Side-chain changes in a nanobody modelled against a lipocalin-like protein

The surface covered by the binder consisted mainly of β-strands, with adjoining loops and a short helical segment, on a lipocalin-like domain-containing protein from Flavobacteriaceae. The binder was a 124-residue nanobody, with three binding loops (CDR1 to CDR3) on a supporting framework. All structures and all effects of sequence changes were computed, not measured.

Target sequence: MNSKRQILKLSLLISMFSLFTACSSDDSKTQNNINYETKILGTWNLISHISSNSITETRTTIVEIGSDYNYTIEFTNNPKFINTNGNYNVNIKETNNQNQTINFNEVINSNANQQEGFHIGEWSINNGKLITRVYDIEPNEPGSYELTTEIVELTDNRLVLKTNNSASSSNNYTVTGNTTLIYER

Starting binder sequence: QVQLQESGGGLVQAGGSLRLSCAASGRTKSIYEMGWFRQAPGKEREFVATVRRRSGSIVYADFVKGRFTLSRDNAKNMVYLQMNSLKPEDTAVYYCGALVPKGPGSFGNLKTYWGQGTQVTVSS

In silico complex, binder last:
């Protein structure tokens, strides 16, 4: 409560002269982002990874189901980074254009030397959505990549994140679907 | 990051054959799917054939009708397209494409990498 008011004092004093007569809804959105930025902080235990996707061009469906969760995600402040730790399994079921299902498994494994998982990198909250960004330092792949994720639920002990994968399609590879991650603490 | 290099294009008479090759380098173990697309002048790029790296599942476009065969050499990170019974309608630039997750466990968060293409011209 007091830290929220102090942050508003510092950030809003500089910009208050230009915004008071224009729009009150901008203040409401700023307040909601600060609330989410406070509540999301700390460490969360992954309890569910479910993804369902389709590739139109190949008539393929892909379902991902997590299991054996021993995996955490931490949102830090100053700086706003994501730290992941531990592991879990993901079963991947592909159904091809002949309705045959093929199964295989992946292991997501994070430690101090390697961060793995759907959400990694820097984070911020904008318009009530979680933004995560990874700055790629590899040669020949300049810049960063960014993921926008819906915060479906955020309480003191439950975090539900849903990403619409349709926005990630590229030229003549049309992916549609969603990935939903559920965390508790 | 993944780099893709095509080879094997050229000029061939109708009914002839060509074999295209695509070599992948870089983060190749992260490739989810790899294959071939083509683009004729004035047309959109269209799917030809792809393979899922882990499952080995292969999907062909309907127009292929058994004339093209996709194969791979995972040890060399190579994908091949054997094109038989070629028709003038197969004339296009053929592109190798790869779907790569942006990070581990990030299916659905994919990036597509393209080669520069190889010209296939089928004369009548």
């Amino acid at each position: 409560m007091n830290s929220k008011r102090q942050i508003l004092k510092l950030s809003l004093l500089i910009s208050m002269f230009s915004l008071f007569t224009a729009c009150s809804s901008d203040d409401s959105k700023t307040q909601n982002n600060i609330n989410y930025e406070t509540k999301i902080l700390g460490t969360w235990n992954l309890i569910s990874h479910i993804s369902s996707n389709s590739i139109t061009e190949t008539r393929t469906t892909i379902v991902e189901i997590g299991s054996d969760y021993n995996y955490t995600i931490e949102f830090t402040n100053n700086p706003k980074f994501i730290n992941t730790n531990g592991n879990y399994n993901v079963n991947i079921k592909e159904t091809n254009n002949q309705n045959q299902t093929i199964n295989f498994n992946e292991v997501i494994n994070s430690n101090a030397n390697q961060q793995e998982g759907f959400h990694i990198g820097e984070w911020s909250i904008n318009n009530g959505k979680l933004i995560t960004r990874v700055y790629d330092i590899e040669p020949n792949e300049p810049g960063s990549y960014e993921l926008t994720t819906e915060i479906v639920e955020l309480t003191d002990n439950r975090l539900v994140l849903k990403t619409n994968n349709s926005a990630s399609s590229s030229n003549n590879y049309t992916v549609t679907g969603n990935t939903t991650l559920i965390y508790e603490r | 990051q993944v780099q893709l290099q095509e080879s094997g294009g050229g000029l061939v008479q109708a009914g002839g054959s060509l074999r295209l090759s695509c070599a992948a380098s870089g983060r190749t173990k992260s490739i989810y799917e790899m294959g071939w697309f083509r683009q004729a002048p004035g047309k959109e790029r269209e799917f030809v054939a792809t393979v899922r790296r882990r499952s080995g599942s292969i999907v062909y476009a309907d127009f292929v009708k058994g004339r093209f065969t996709l194969s791979r050499d995972n040890a060399k990170n190579m994908v091949y397209l054997q094109m038989n019974s070629l028709k003038p309608e197969d004339t296009a630039v053929y592109y190798c494409g790869a779907l790569v997750p942006k990070g581990p466990g990030s299916f659905g968060n994919l990036k597509t990498y393209w080669g520069q293409g190889t010209q296939v011209t089928v004369s009548s």

Residues are numbered sequentially along each chain, not by an antibody scheme. Each round altered the template, meaning the best binder up to that point, and was compared with it.

Round 1. Y113R replaced a CDR3 tyrosine that had no steady contact with the target. Relative to the template, predicted binding was essentially unchanged. The arginine only grazed target Glu141, and binder Ser55 lost its packing against target Phe104. Opposite charges probably gained little from so marginal an encounter, and the template was kept.

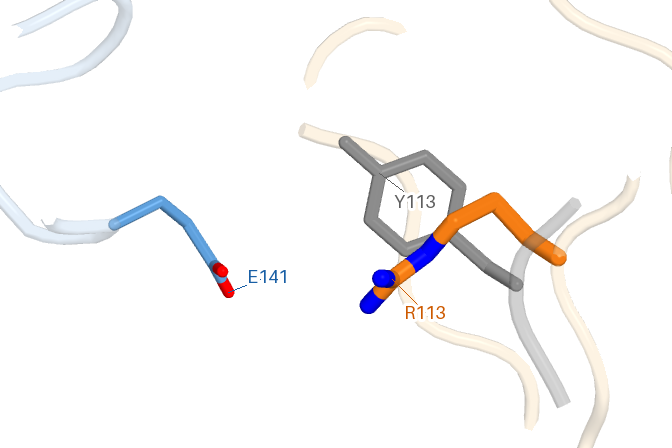
Y113R near target Glu141, with the old side chain in gray, the new one in orange and target residues in blue. Here and below, any dashes link polar atoms that lie close in one sampled model; some don't hold up in repeat predictions, and the text doesn't count them.

Round 2. P104L replaced a CDR3 proline that lay at the edge of contact with target Gly117. Predicted affinity decreased. The leucine packed against target Ile108, and binder Ser106 reached target Phe118, but contacts with target Glu141 and Glu57 disappeared, as did the hydrogen bond from binder Ser55 to target Glu94. The added hydrophobic packing apparently did not offset these losses, and the change was dropped.

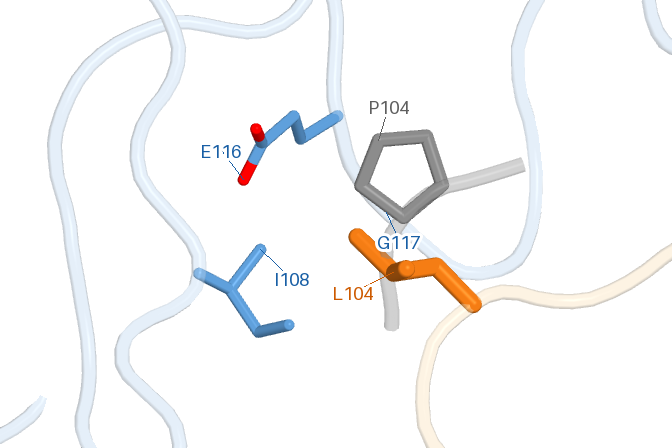
P104L with target Ile108, Glu116 and Gly117.

Round 3. S55D, L99I and K102R were made together. In CDR2, Ser55 had hydrogen-bonded to target Glu94 and packed on Phe104; in CDR3, Leu99 had packed on target Tyr173, and Lys102 had brushed target Tyr145 and Glu146. The set was predicted to be neutral for binding. The pose shifted, with the new aspartate against target Ile102, the isoleucine still on Tyr173 and the arginine on Tyr145. Binder Glu33 left Tyr173 and approached the like-charged Glu94. Gains and losses may have cancelled, but the individual effects could not be separated, and none of the changes was kept.

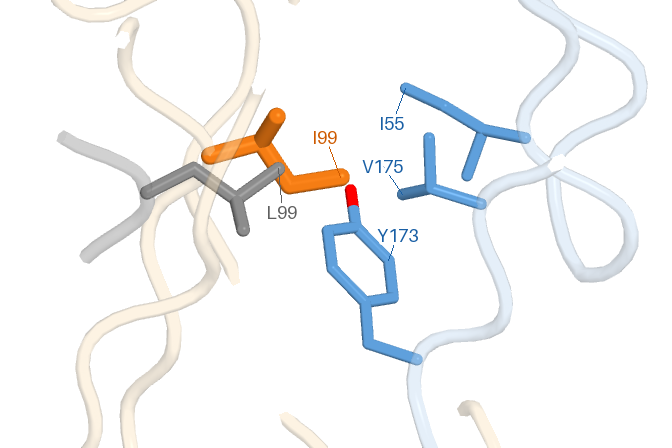
L99I with target Ile55, Tyr173 and Val175.

Round 4. E33A, R52F and R54S removed three charged side chains. Glu33 in CDR1 had packed on and hydrogen-bonded to target Tyr173. In CDR2, Arg52 had formed a salt bridge with target Glu94, and Arg54 had formed one with Glu106 while packing on Phe104. With these changes included, the binder was expected to outbind the template. Phe52 spread across target Ile55, Thr58, Thr60 and Glu94, and Ser54 retained contact with Phe104. Ala33 hardly reached Tyr173, which now hydrogen-bonded to binder Thr50 and the backbone of binder Gly35. Aromatic packing and a better-seated tyrosine plausibly outweighed the lost salt bridges, although no single change could be credited. This variant became the template.

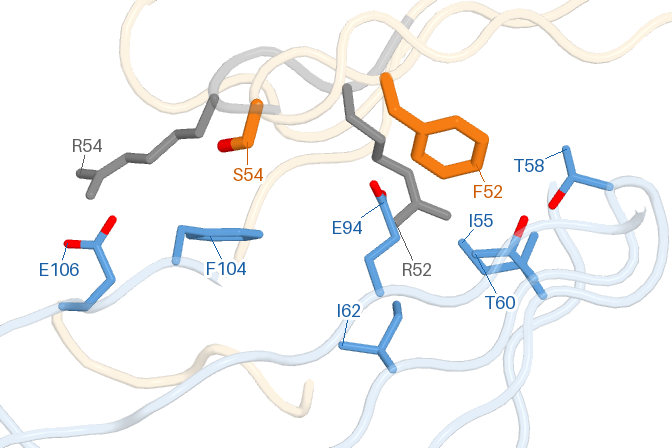
R52F and R54S with target Ile55, Thr58, Thr60, Ile62, Glu94, Phe104 and Glu106.

Round 5. G97R altered a glycine at the base of CDR3 that lightly touched target Asn172 and Tyr173. Modelled binding deteriorated sharply. The variant could not be placed on the target with confidence, so its contacts were unknown. A long, charged side chain may have filled space needed by the target loop carrying Tyr173, and the glycine was retained.

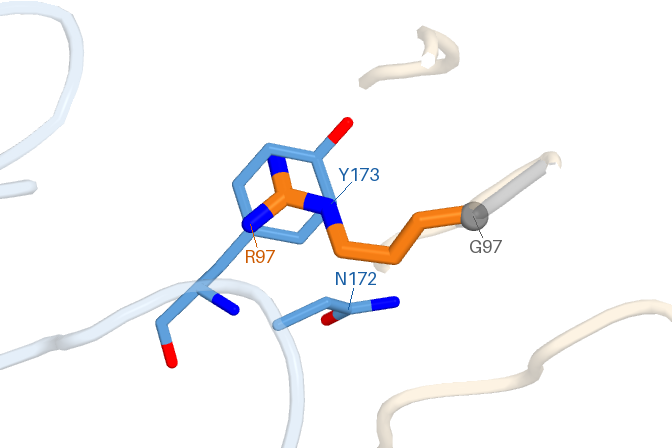
G97R laid onto the earlier design's pose, with target Asn172 and Tyr173.

Round 6. G105D replaced a CDR3 glycine that skimmed target Ile108, Gly117 and Phe118. Computed affinity fell below that of the template. The aspartate lay against target Glu116, bringing two negative charges together. Repulsion was a likely contributor, though the loop may also have needed the flexibility of glycine. The change was discarded.

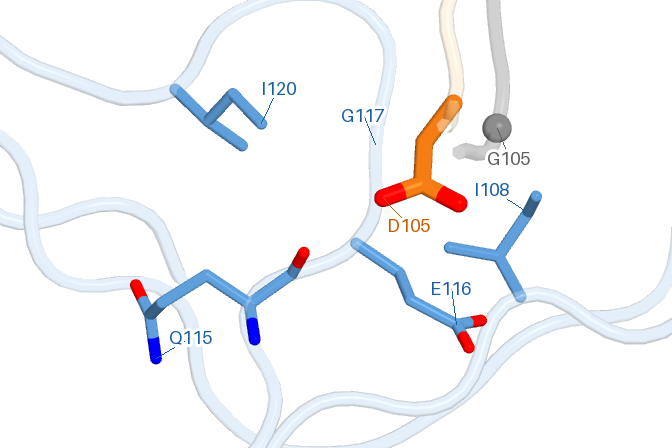
G105D with target Ile108, Gln115, Glu116, Gly117 and Ile120.

Round 7. F52W enlarged the CDR2 ring that rested on target Ile55, Thr58, Thr60 and Glu94. The change was predicted to be detrimental to binding. Tryptophan touched the same residues, while the backbone hydrogen bond from binder Gly35 to target Tyr173 was lost. The larger ring found no new partner and perhaps fitted the patch less closely, so Phe52 stayed.

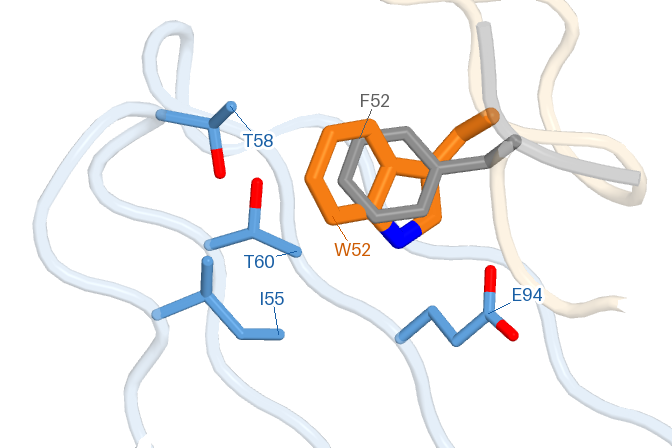
F52W with target Ile55, Thr58, Thr60 and Glu94.

Round 8. V59L lengthened a CDR2 side chain that packed against target Thr58. With it, the binder was expected to underperform the template. Leucine kept that contact and added one with target Asn96, so the contacts did not explain the decline. The β-branched valine may simply have suited the binder's strand better, and it was retained.

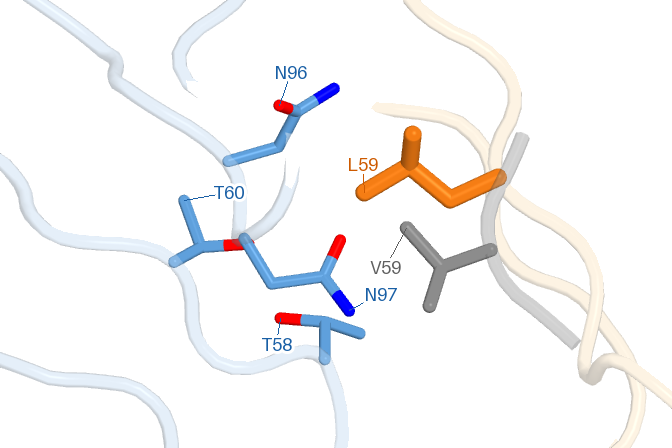
V59L with target Thr58, Thr60, Asn96 and Asn97.

Round 9. V59D placed an acidic group at the same position, where valine met target Thr58. Predicted binding deteriorated greatly. The aspartate still touched Thr58, and binder Trp114 gained a hydrogen bond to the backbone of target Asn171, but binder Tyr32 lost its bond to target Glu94. Partly burying a charge near an acidic surface was probably costly. With the leucine result, this suggested a preference for a compact, nonpolar residue, and the template stood.

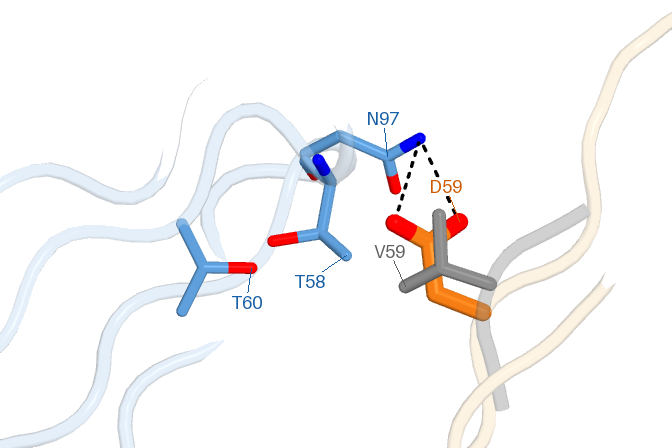
V59D with target Thr58, Thr60 and Asn97.

Round 10. G108A added a methyl group to a CDR3 glycine whose backbone hydrogen-bonded to target Glu64 and Asn165. The variant's predicted affinity decreased. Alanine packed on target Phe118, but both backbone bonds were gone, as was that between binder Gly35 and target Tyr173. Even a methyl group seemed enough to keep the loop from its close approach, and the change was not adopted.

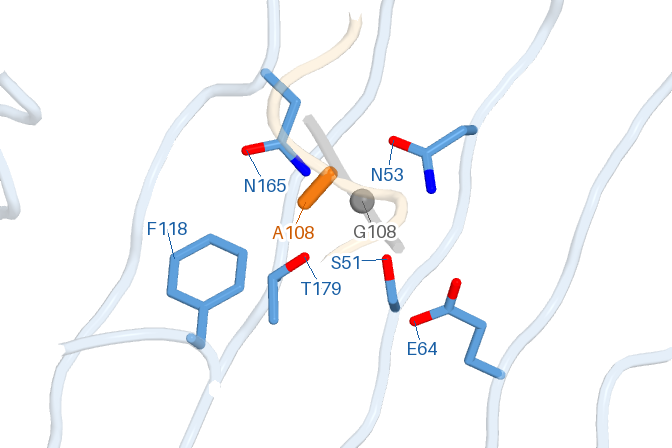
G108A with target Ser51, Asn53, Glu64, Phe118, Asn165 and Thr179.

Round 11. S54A removed the hydroxyl from a CDR2 serine that packed on target Phe104. It was predicted to be neutral for binding. Alanine made the same contact, suggesting that the hydroxyl was dispensable. The bond from binder Gly35 to target Tyr173 vanished here too, so its loss alone was unlikely to explain the declines in rounds 7 and 10. The template kept Ser54.

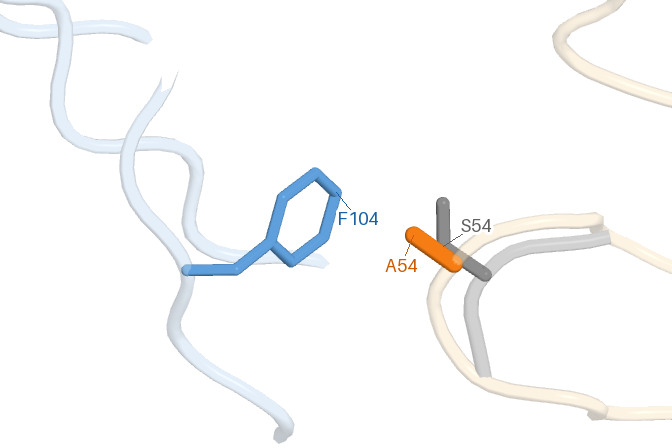
S54A with target Phe104.

Round 12. G35W replaced the CDR1 glycine whose backbone hydrogen-bonded to target Tyr173. This binder was expected to fall far short of the template. Tryptophan packed on Tyr173, but the pose shifted: binder Thr50 lost both its packing and its hydrogen bond with that tyrosine, and binder Phe52 left target Thr58. The bulky ring most likely occupied the recess that had received Tyr173. The change was rejected.

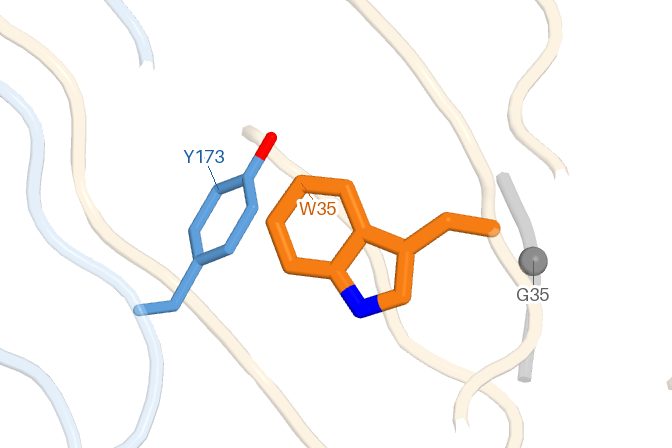
G35W with target Tyr173.

Round 13. K102A shortened a CDR3 lysine that lay against target Tyr145. Relative to the template, modelled binding improved. Alanine preserved that contact, binder Lys111 also reached Tyr145, and binder Tyr32 packed on target Glu94, while binder Thr112 lost contact with target Asn172. The short side chain may have let its neighbours settle closer, an opportunity that the long arginine of round 3 would not have offered. Ala102 was carried forward.

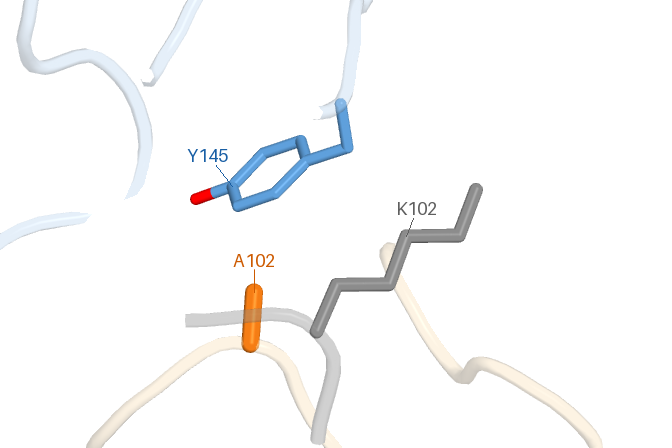
K102A with target Tyr145.

Round 14. S106G removed the side chain of a CDR3 serine whose backbone hydrogen-bonded to target Glu64. Computed affinity was lower than the template's. The glycine only grazed target Glu64 and Phe118; binder Gly105 lost its backbone bond to target Glu106, and binder Tyr32 its packing on Glu94. New contacts with target Val175 and Asn172 did not compensate. Added flexibility probably loosened the loop, and Ser106 was kept.

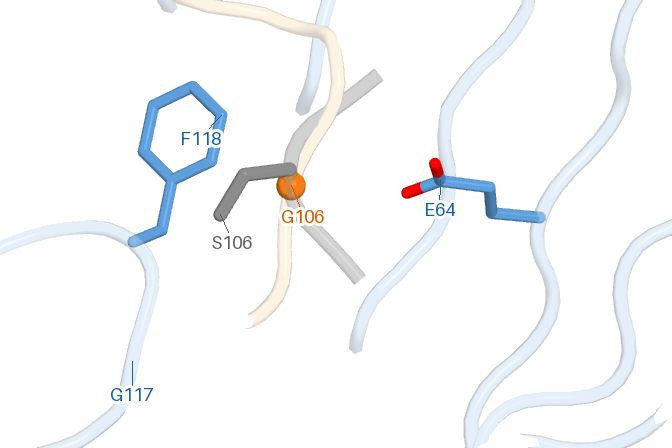
S106G with target Glu64, Gly117 and Phe118.

Round 15. P104K returned to the CDR3 proline, which by then packed on target Ile108 and Glu116. The change was predicted to be beneficial for binding. Lysine kept those contacts, added packing on target Glu106, hydrogen-bonded to the backbone of target Val107 and formed a salt bridge with Glu116. Binder Arg27 also gained a salt bridge with target Glu141. Lysine apparently offered both a hydrocarbon stem for packing and a charged tip, whereas leucine, tried on an earlier template, offered packing alone. This variant became the template.

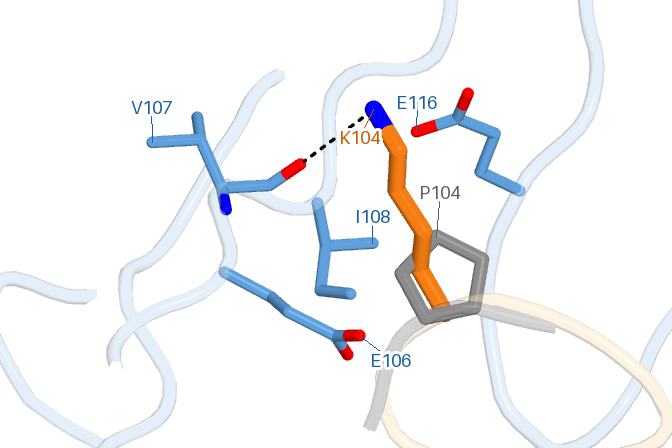
P104K with target Glu106, Val107, Ile108 and Glu116.

Round 16. G105F replaced the CDR3 glycine whose backbone now hydrogen-bonded to target Glu106. With it included, the binder was expected to underperform the template. The phenylalanine found no steady contact, neighbouring Lys104 lost its packing on Glu106, and the salt bridge from binder Arg27 to target Glu141 disappeared, despite some gains elsewhere. Since both an acidic and an aromatic replacement fared worse, the loop's shape probably depended on this glycine, which was retained.

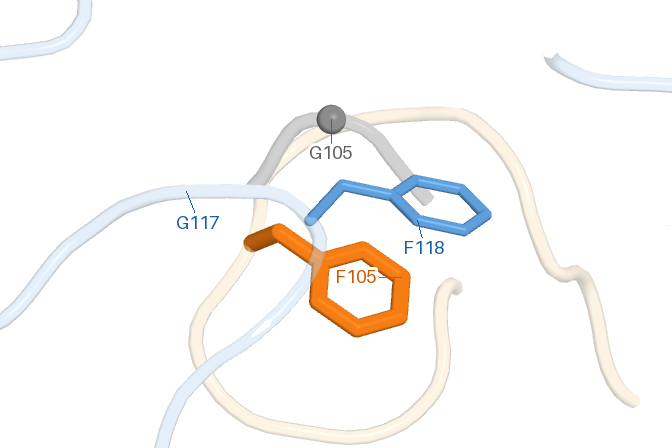
G105F, with the old binder laid onto the new pose, beside target Gly117 and Phe118.

Round 17. K111V replaced a CDR3 lysine that packed against target Tyr145. Predicted binding deteriorated. Valine made no lasting contact with the target, and binder Arg27 lost its salt bridge with target Glu141. The shorter side chain was presumably unable to reach the tyrosine, and the change was dropped.

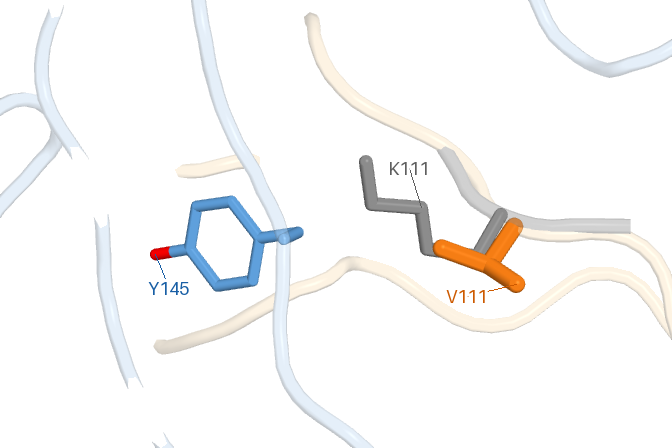
K111V with target Tyr145.

The best design overall was that of round 15, carrying E33A, R52F, R54S, K102A and P104K. Its predicted binding was far better than that of the starting binder, and its interface was modelled with confidence.

Final binder sequence: QVQLQESGGGLVQAGGSLRLSCAASGRTKSIYAMGWFRQAPGKEREFVATVFRSSGSIVYADFVKGRFTLSRDNAKNMVYLQMNSLKPEDTAVYYCGALVPAGKGSFGNLKTYWGQGTQVTVSS

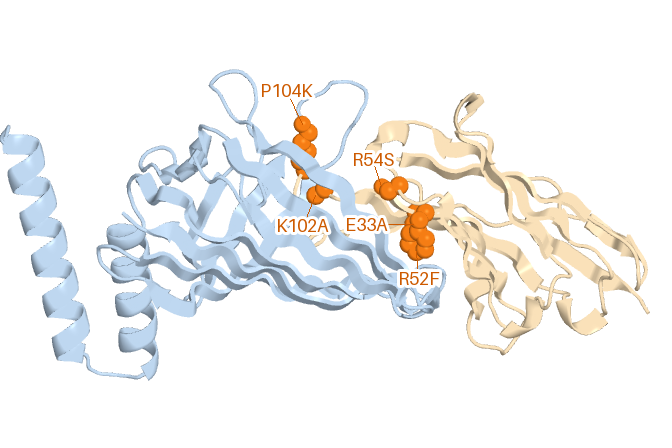
The final complex, with the target in pale blue, the binder in pale orange and side chains that differ from the start as orange spheres.

The predictions favored a binder that left room for target Tyr173, with glycines at binder positions 35 and 97 and with Phe37, Thr50 and Leu99 around the ring. In CDR2, they favored phenylalanine over tryptophan at 52 for the patch formed by target Ile55, Thr58 and Thr60, and a compact valine at 59. Serine or alanine served equally at 54, against target Phe104.

In CDR3, the predictions favored lysine at 104, facing target Glu116, followed by Gly105, Ser106 and Gly108, which appeared to support backbone bonding to target Glu106 and Glu64. Binder Phe107, never varied, packed on target Ile62, Ile92 and Phe104. Target Tyr145 was best met by a small residue at 102 and a long one at 111. The features to avoid were bulk beside Tyr173, acidic residues at binder positions 59 and 105, and changes that stiffened or loosened the CDR3 segment from 105 to 108.